Minibinder design against a LysR family regulator from Qipengyuanian nanhaisediminis

A methionine stands out on this target, a hydrophobic side chain on a helix that otherwise offers the binder arginines, serines and acids. The target is a LysR family regulatory helix-turn-helix protein from Qipengyuania nanhaisediminis, or possibly one domain of it. Every structure and every verdict on binding here comes from computation, with no experiment behind it.

Target sequence: MSKKRMETLRLIQLSAFVAAAEKGSVTEAARELGVHRSNVSRYIMDLEDWLSRPLTTDDVPLELTVYGRQFLPIAQQVIELLNDARASLPAAGQ

Starting minibinder, 91 residues: SEESTLALLERIERLLDKLERIARGIKSKSVLKLRAERKIRVAKRDVRWAKEELEEEEDPDELESMIEEAKNLVVEAYDDIVEAIEEEEEQ

The two are predicted to dock like this:
């Protein structure tokens, strides 16, 4: 039994993947997110583990796999939905 | 020191090469084998980044982060390899 097969999806993992894909660069994504490059790499790998699919390649500039190209718009929609939901909540005491 | 850090990175790199050879010997294309291979590739990239950081401009936090992550990935890839071999033997 794998100790890693039931890992929880984290929002930061989606954010790291989306930032890296949009910037074409782990380094630029790290700068945008305010974390180290290795943190971005870890977040993306954890997301890949959760999906059981590779999303990015090792290349410079960063490239997406077929799975990465398929998942990117889904990840973007999830993030957008959460941002929209947050913006639509009434202020505390309403 | 720079010399001791480079020696550590070279040891990590040699260990990653050994793990890579073992992983390539796994005959099935299980998810675990693929995960291990990806972790090895990313760890090698972290080592390259660490070597560059050491040569160009020393940022202790970034360097330490890359080294720590590479070490973690070695352990995780090893675990994935062992599990993949066990799955192959049970089939």
């Amino acid at each position: 039994m794998s100790k890693k097969r039931m890992e929880t999806l984290r929002l930061i993992q989606l954010s790291a993947f989306v930032a890296a894909a949009e910037k074409g660069s782990v380094t630029e994504a790290a700068r945008e997110l305010g974390v180290h490059r290795s943190n971005v790499s870890r977040y993306i790998m954890d997301l890949e583990d959760w999906l059981s699919r590779p999303l990015t390649t090792d290349d410079v500039p960063l490239e997406l796999t077929v799975y990465g190209r398929q998942f990117l718009p889904i990840a973007q929609q999830v993030i957008e939905l959460l941002n929209d939901a947050r913006a639509s909540l009434p202020a505390a005491g309403q | 020191s720079e010399e001791s850090t480079l020696a550590l990175l070279e040891r990590i790199e040699r260990l990653l090469d050994k793990l890579e050879r073992i992983a390539r010997g796994i005959k099935s294309k299980s998810v675990l084998k693929l995960r291990a291979e990806r972790k090895i590739r990313v760890a090698k990239r972290d080592v390259r980044w660490a070597k560059e950081e050491l040569e160009e401009e020393e940022d202790p936090d970034e360097l330490e982060s890359m080294i720590e992550e590479a070490k973690n990935l070695v352990v995780e890839a090893y675990d994935d390899i062992v599990e993949a071999i066990e799955e192959e033997e049970e089939q």

The binder meets the target with its second and third helices. On helix 2, R35, R38 and R41 pair with the target's acids E48, D49 and D58, while W49 lies against target V26 and R37. On helix 3, E62 engages target H36 and R37, and E69 and E76 pair with target R42. Binder V42 and L73 rest on the methionine, M45. Each round mutates the incumbent, the best design so far, and is judged against it.

Round 1 tries W49Q+E69D, which is less likely to bind, by the model. The variant has no reliable placement on the target, so its contacts cannot be read. It gives up the ring that covers target V26 and R37 and shortens the acid that reaches target R42. Either could be responsible, and neither is kept.

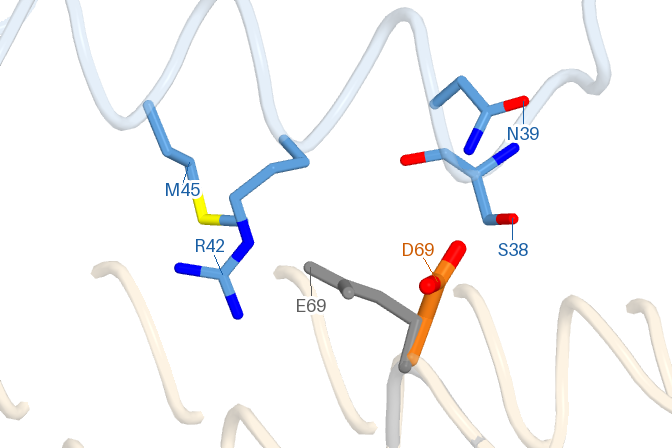
E69D overlaid on the earlier pose near target S38, R42 and M45, with the old side chain in gray, the new one in orange and target residues in blue. Dashes in these pictures mark polar contacts in a single prediction; the text counts only contacts that most of the models share.

In round 2, E62Q+L73F lowers the modelled likelihood of binding and is dropped. Binder E62 hydrogen bonds to target H36 and the backbone of R37, and forms a salt bridge with R37. Glutamine removes that charge, while phenylalanine adds bulk against target M45. The complex becomes uncertain, and this round cannot separate the two effects.

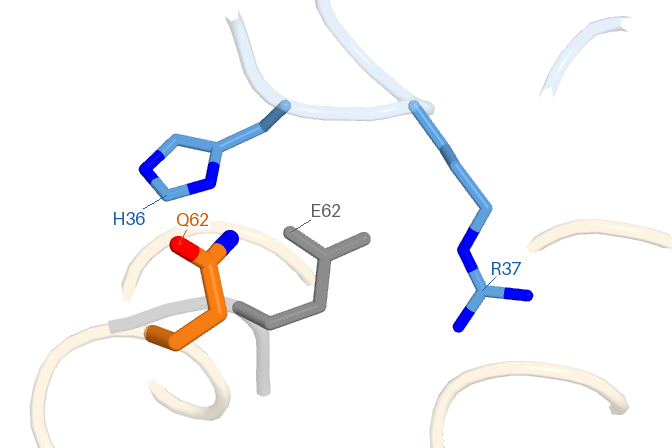
E62Q overlaid on the earlier pose, beside target H36 and R37.

Round 3 brings R35L+E69K+E76Y, and the model rates binding less likely, finding no dependable arrangement. The mutations remove binder R35's salt bridge to target D49 and both acids paired with target R42. A lysine facing that arginine may add repulsion. The starting design stays.

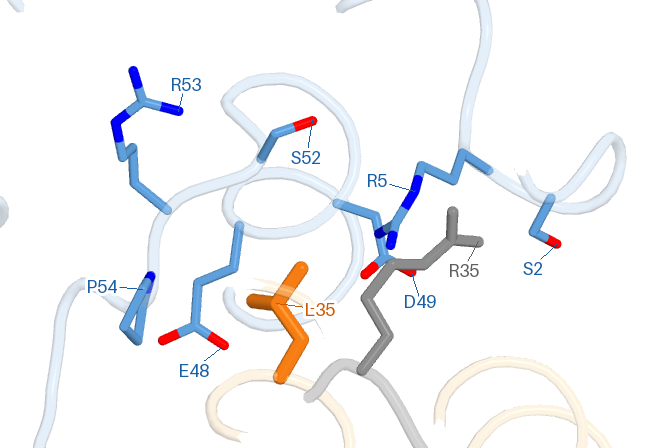
R35L with target R5, E48 and D49 among its surroundings.

With E69Q+L73F in round 4, the predicted chance of binding is about the same, so the incumbent holds. Binder Q69 still lies against target S38 and R42, exchanging the salt bridge for hydrogen bonds to N39 and R42. F73 touches target R42 as well as M45. Neutral hydrogen bonding may therefore suffice at position 69, and the tolerance of F73 here casts suspicion on E62Q in round 2.

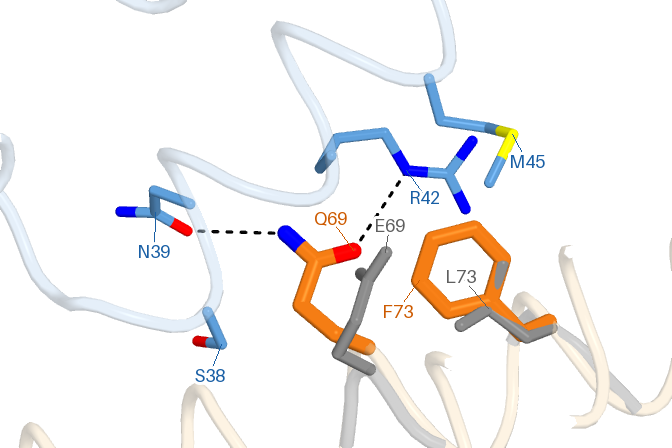
E69Q and L73F facing target S38, N39, R42 and M45.

Round 5, R45F+L73V, gives a design less likely to bind, by the model, and is discarded. Phenylalanine cannot make binder R45's hydrogen bond to target S41, and valine has less reach than leucine toward target M45. Without a trustworthy structure, the cause remains open.

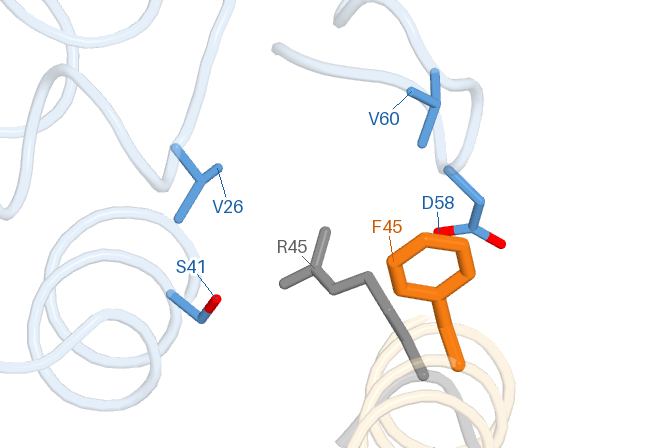
R45F overlaid on the earlier pose, near target V26, S41, D58 and V60.

L34R+R35Y+R48A, in round 6, leaves the modelled prospects of binding level and is not adopted. Binder positions 34 and 48 have no lasting target contact before or after. Y35 only brushes target K3 and D49, losing the salt bridge to D49 but also taking a positive charge away from target R5. The two effects may cancel.

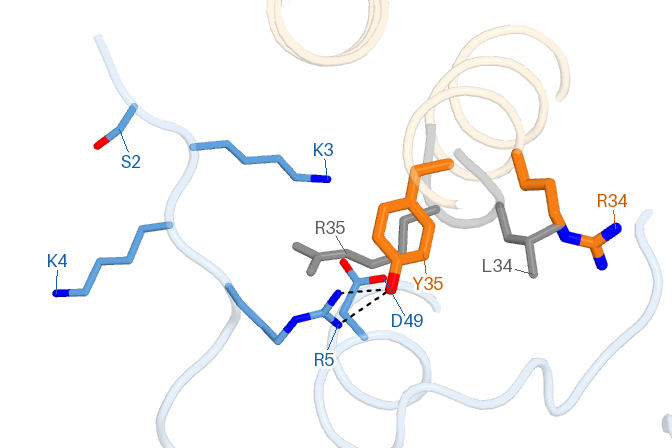
R35Y and L34R, shown with target K3, R5 and D49.

Round 7 tests R38L+D61N+E62F, and binding becomes less likely in the model, which cannot settle the binder on the target. Binder D61 only grazes target H36, but R38 bridges to target E48 and D49, and E62 to target R37. Losing charged anchors on both helices is the probable cost. The incumbent is unchanged.

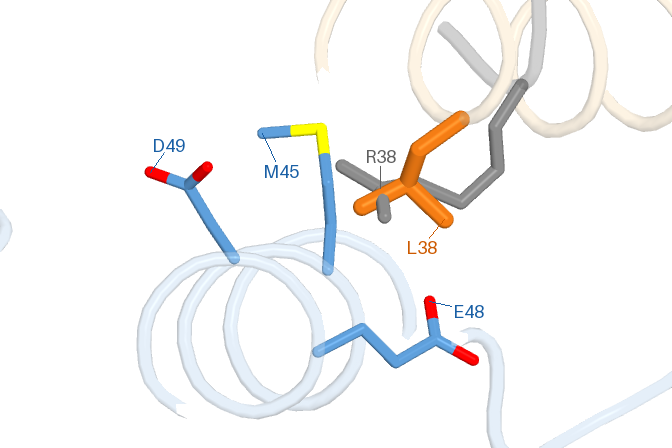
R38L beside target M45, E48 and D49.

For round 8's R45L+S65G, the model again finds binding less likely, and the pair is set aside. The old side chains hydrogen bond to target S41 and S38 respectively, which the new ones cannot do. Glycine may also loosen helix 3, though the predicted complex is too uncertain to check.

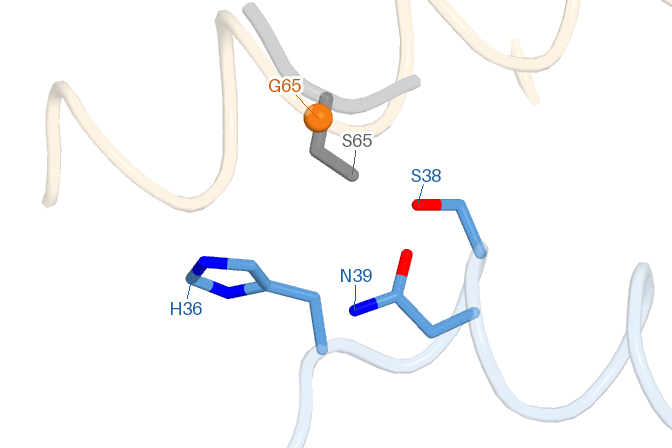
S65G near target H36, S38 and N39.

Round 9 introduces D61F+S65Y+E83T, which is about as likely to bind as the incumbent, by the model, and does not replace it. Binder Y65 spreads over target H36, S38 and N39, hydrogen bonding to N39 where serine bonded to S38. F61 skims target H36 as the aspartate did, and T83 loses touch with target S2. Position 65 appears able to house a large polar ring.

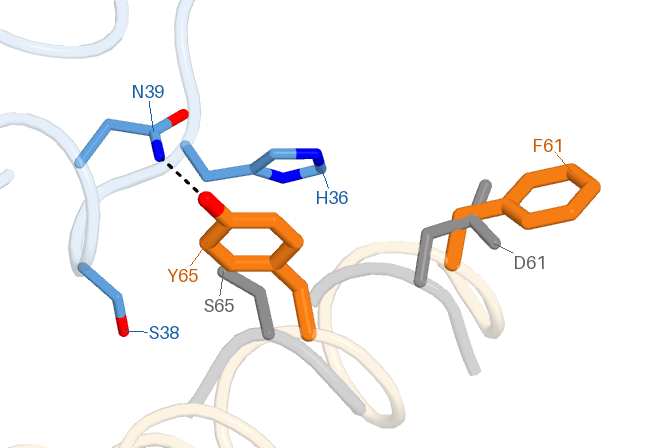
S65Y and D61F alongside target H36, S38 and N39.

D61S+E62W follows in round 10 and is predicted less likely to bind, so it is dropped. No clear binding mode emerges. Since position 61 accepts phenylalanine in round 9, the likelier cause is the loss of binder E62's hold on target H36 and R37.

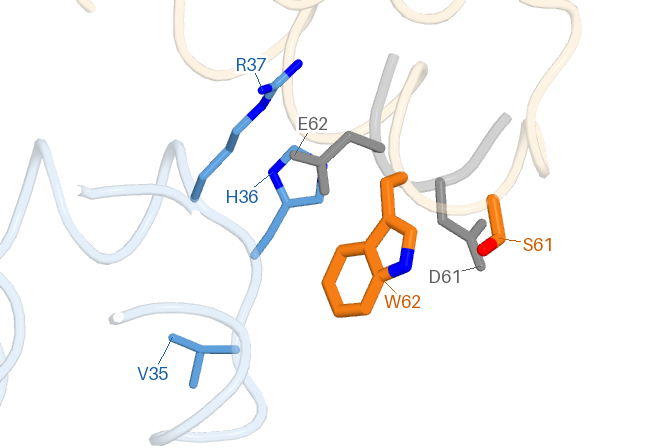
E62W and D61S next to target V35, H36 and R37.

In round 11, S65P+N72R+E87R reduces the computed chance of binding and is rejected, with no firm placement to inspect. Proline removes the hydroxyl that bonds to target S38 and tends to break helices. R72 also puts a positive charge where asparagine lightly touched target R42, whereas E87 had no regular contact to lose.

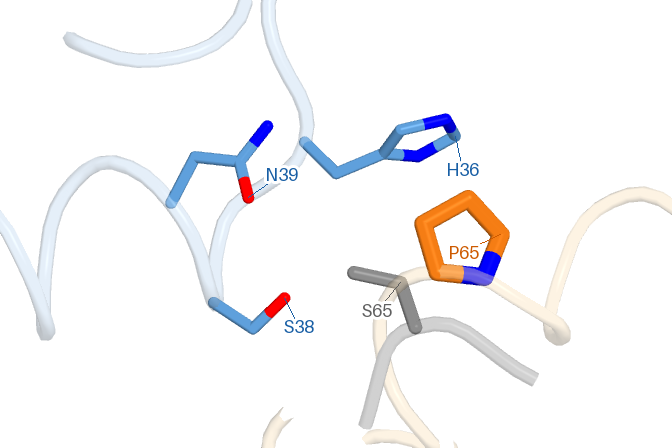
S65P with target H36, S38 and N39.

Round 12, V31L+L32F, makes no real difference to how likely the model finds binding, and the starting design remains. Binder position 31 loses a faint contact with target S52, while position 32 goes from brushing target R5 to resting on K4. Extra hydrophobic bulk at this edge seems to buy little.

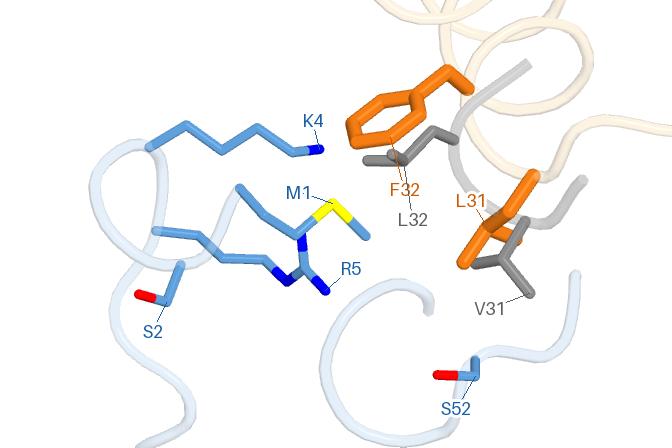
L32F and V31L near target K4, R5 and S52.

Round 13 tries R35K+D46N, which is more likely to bind, by the model, and becomes the incumbent. Binder K35 only grazes target R5 and D49, giving up the arginine's salt bridge along with its close approach to a like charge. N46 gains a light touch on target S38. Elsewhere, binder R45 pairs with target D58 and W49 extends onto target S41, though E62 loses its bond to the backbone of target R37. The gain may come from this resettling, and neither mutation can be credited alone.

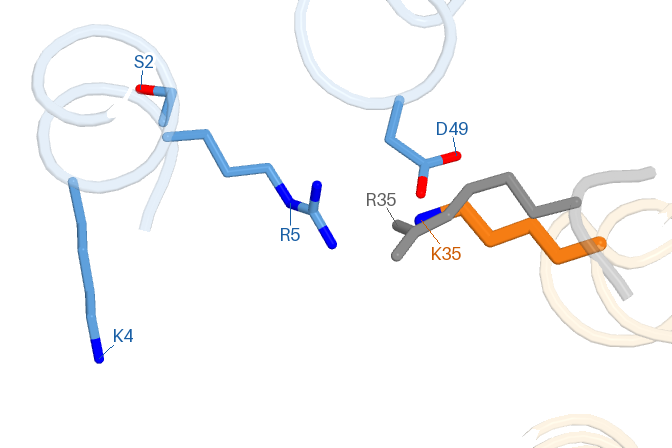
R35K among target S2, K4, R5 and D49.

With S65H+E76W in round 14, the modelled likelihood of binding falls, and neither is kept. Binder H65 hydrogen bonds to target H36 in place of S38, and W76 lies against target R42 without the glutamate's salt bridge. The new contacts apparently do not repay the old ones.

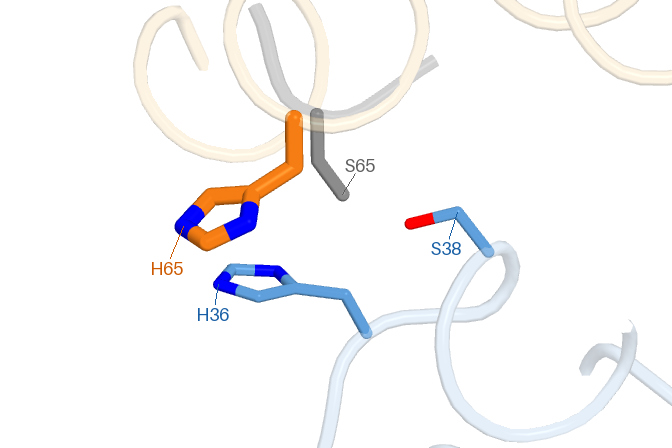
S65H beside target H36 and S38.

K39R+R45L+P60M, in round 15, raises the predicted chance of binding, and all three are carried forward. Binder R39 keeps the lysine's contact with target M45 and adds a salt bridge to D49, despite nearing the positive R42. L45 gives up the bonds to target S41 and D58, and position 60 stays off the interface. The new salt bridge is a plausible source of the gain. R45 is evidently dispensable here, which suggests that L73V and S65G contribute to the losses in rounds 5 and 8.

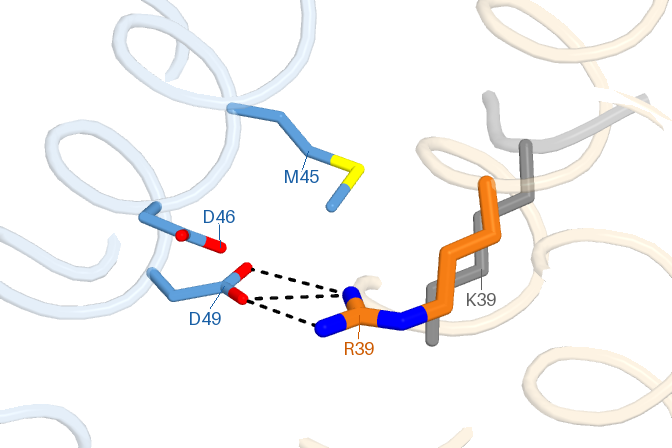
K39R facing target M45, D46 and D49.

Round 16 adds V31E+M66A, and the model judges the result more likely to bind, making it the incumbent. Where valine had no stable contact, binder E31 hydrogen bonds to target S52. A66 withdraws from target R37 while still skimming S38, and binder E52 gains a salt bridge to R37. The smaller side chain may leave that arginine room to pair, but the two mutations are not tested apart.

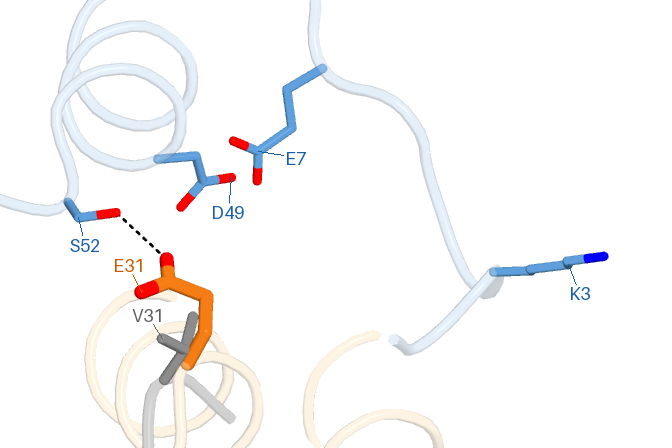
V31E with target K3, E7, D49 and S52.

In round 17, R24K+E53T is neither more nor less likely to bind, by the model, and is not taken up. Binder position 24, on helix 1, makes no sustained contact either way. T53 replaces a salt bridge to target R37 with a hydrogen bond, while binder R38 gains a salt bridge to target E48, perhaps an even trade.

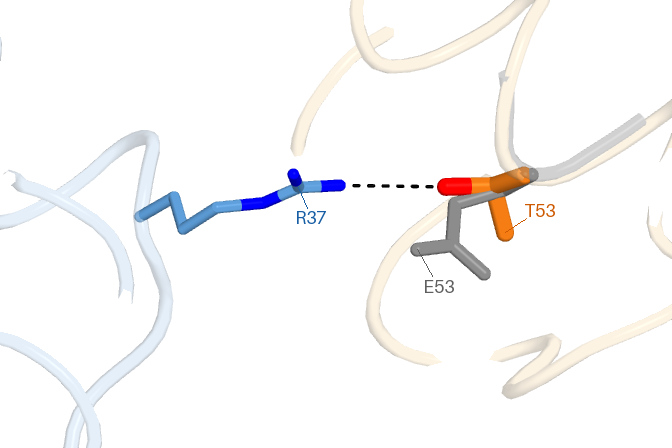
E53T beside target R37.

Round 18 tests W49F+E64R, which the model makes less likely to bind, so the incumbent stands. Binder F49 still covers target V26 and R37 and gains a backbone hydrogen bond with R37, but it no longer lies against S41. Position 64 has no persistent contact in either form. The smaller ring may fill the patch less well, although the charge reversal at 64 could also matter.

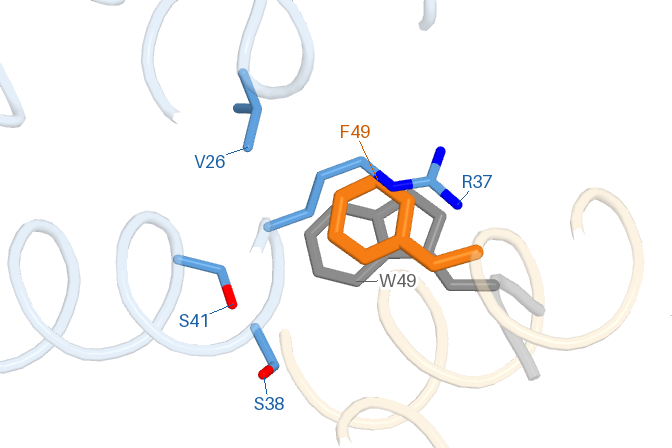
W49F against target V26, R37, S38 and S41.

The best design overall is the one from round 16, carrying V31E+R35K+K39R+R45L+D46N+P60M+M66A. By the model it is far more likely to bind than the start, and its interface is predicted with confidence.

Final sequence: SEESTLALLERIERLLDKLERIARGIKSKSELKLKAERRIRVAKLNVRWAKEELEEEEDMDELESAIEEAKNLVVEAYDDIVEAIEEEEEQ

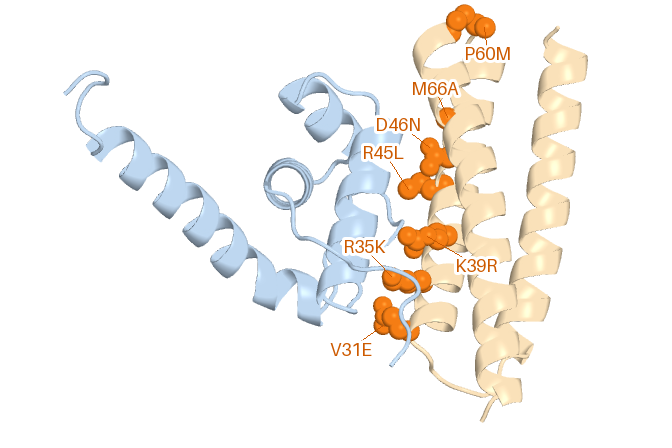
The whole final complex, with the target in pale blue, the binder in pale orange and side chains that differ from the start as orange spheres.

The predictions favor a binder that matches the charges on either side of target M45. Toward the target's acids E7, E48, D49 and D58, that means basic residues on helix 2: K35, R38, R39 and R41. Toward the target's arginines it means acids, with binder E52, E53 and E62 at R37, E69 and E76 at R42, and D80 at R5. Glutamate at 62 looks especially worth keeping, since every variant that replaces it fares worse, though always alongside other mutations. Positions 53 and 69 can accept a neutral hydrogen-bonding side chain.

Around these charges, the favored binder covers target M45 with V42, the long side chain of R39, and leucine or phenylalanine at 73. It keeps tryptophan at 49 over target V26, R37 and S41, a hydroxyl at 65 for target S38 or N39, and a hydrogen bond partner at 31 for target S52. Judging from combined mutations, the predictions argue against glycine, proline or histidine at 65, smaller side chains at 49 or 73, aspartate or lysine at 69, and hydrophobic or aromatic replacements for the charges at 38, 62 and 76.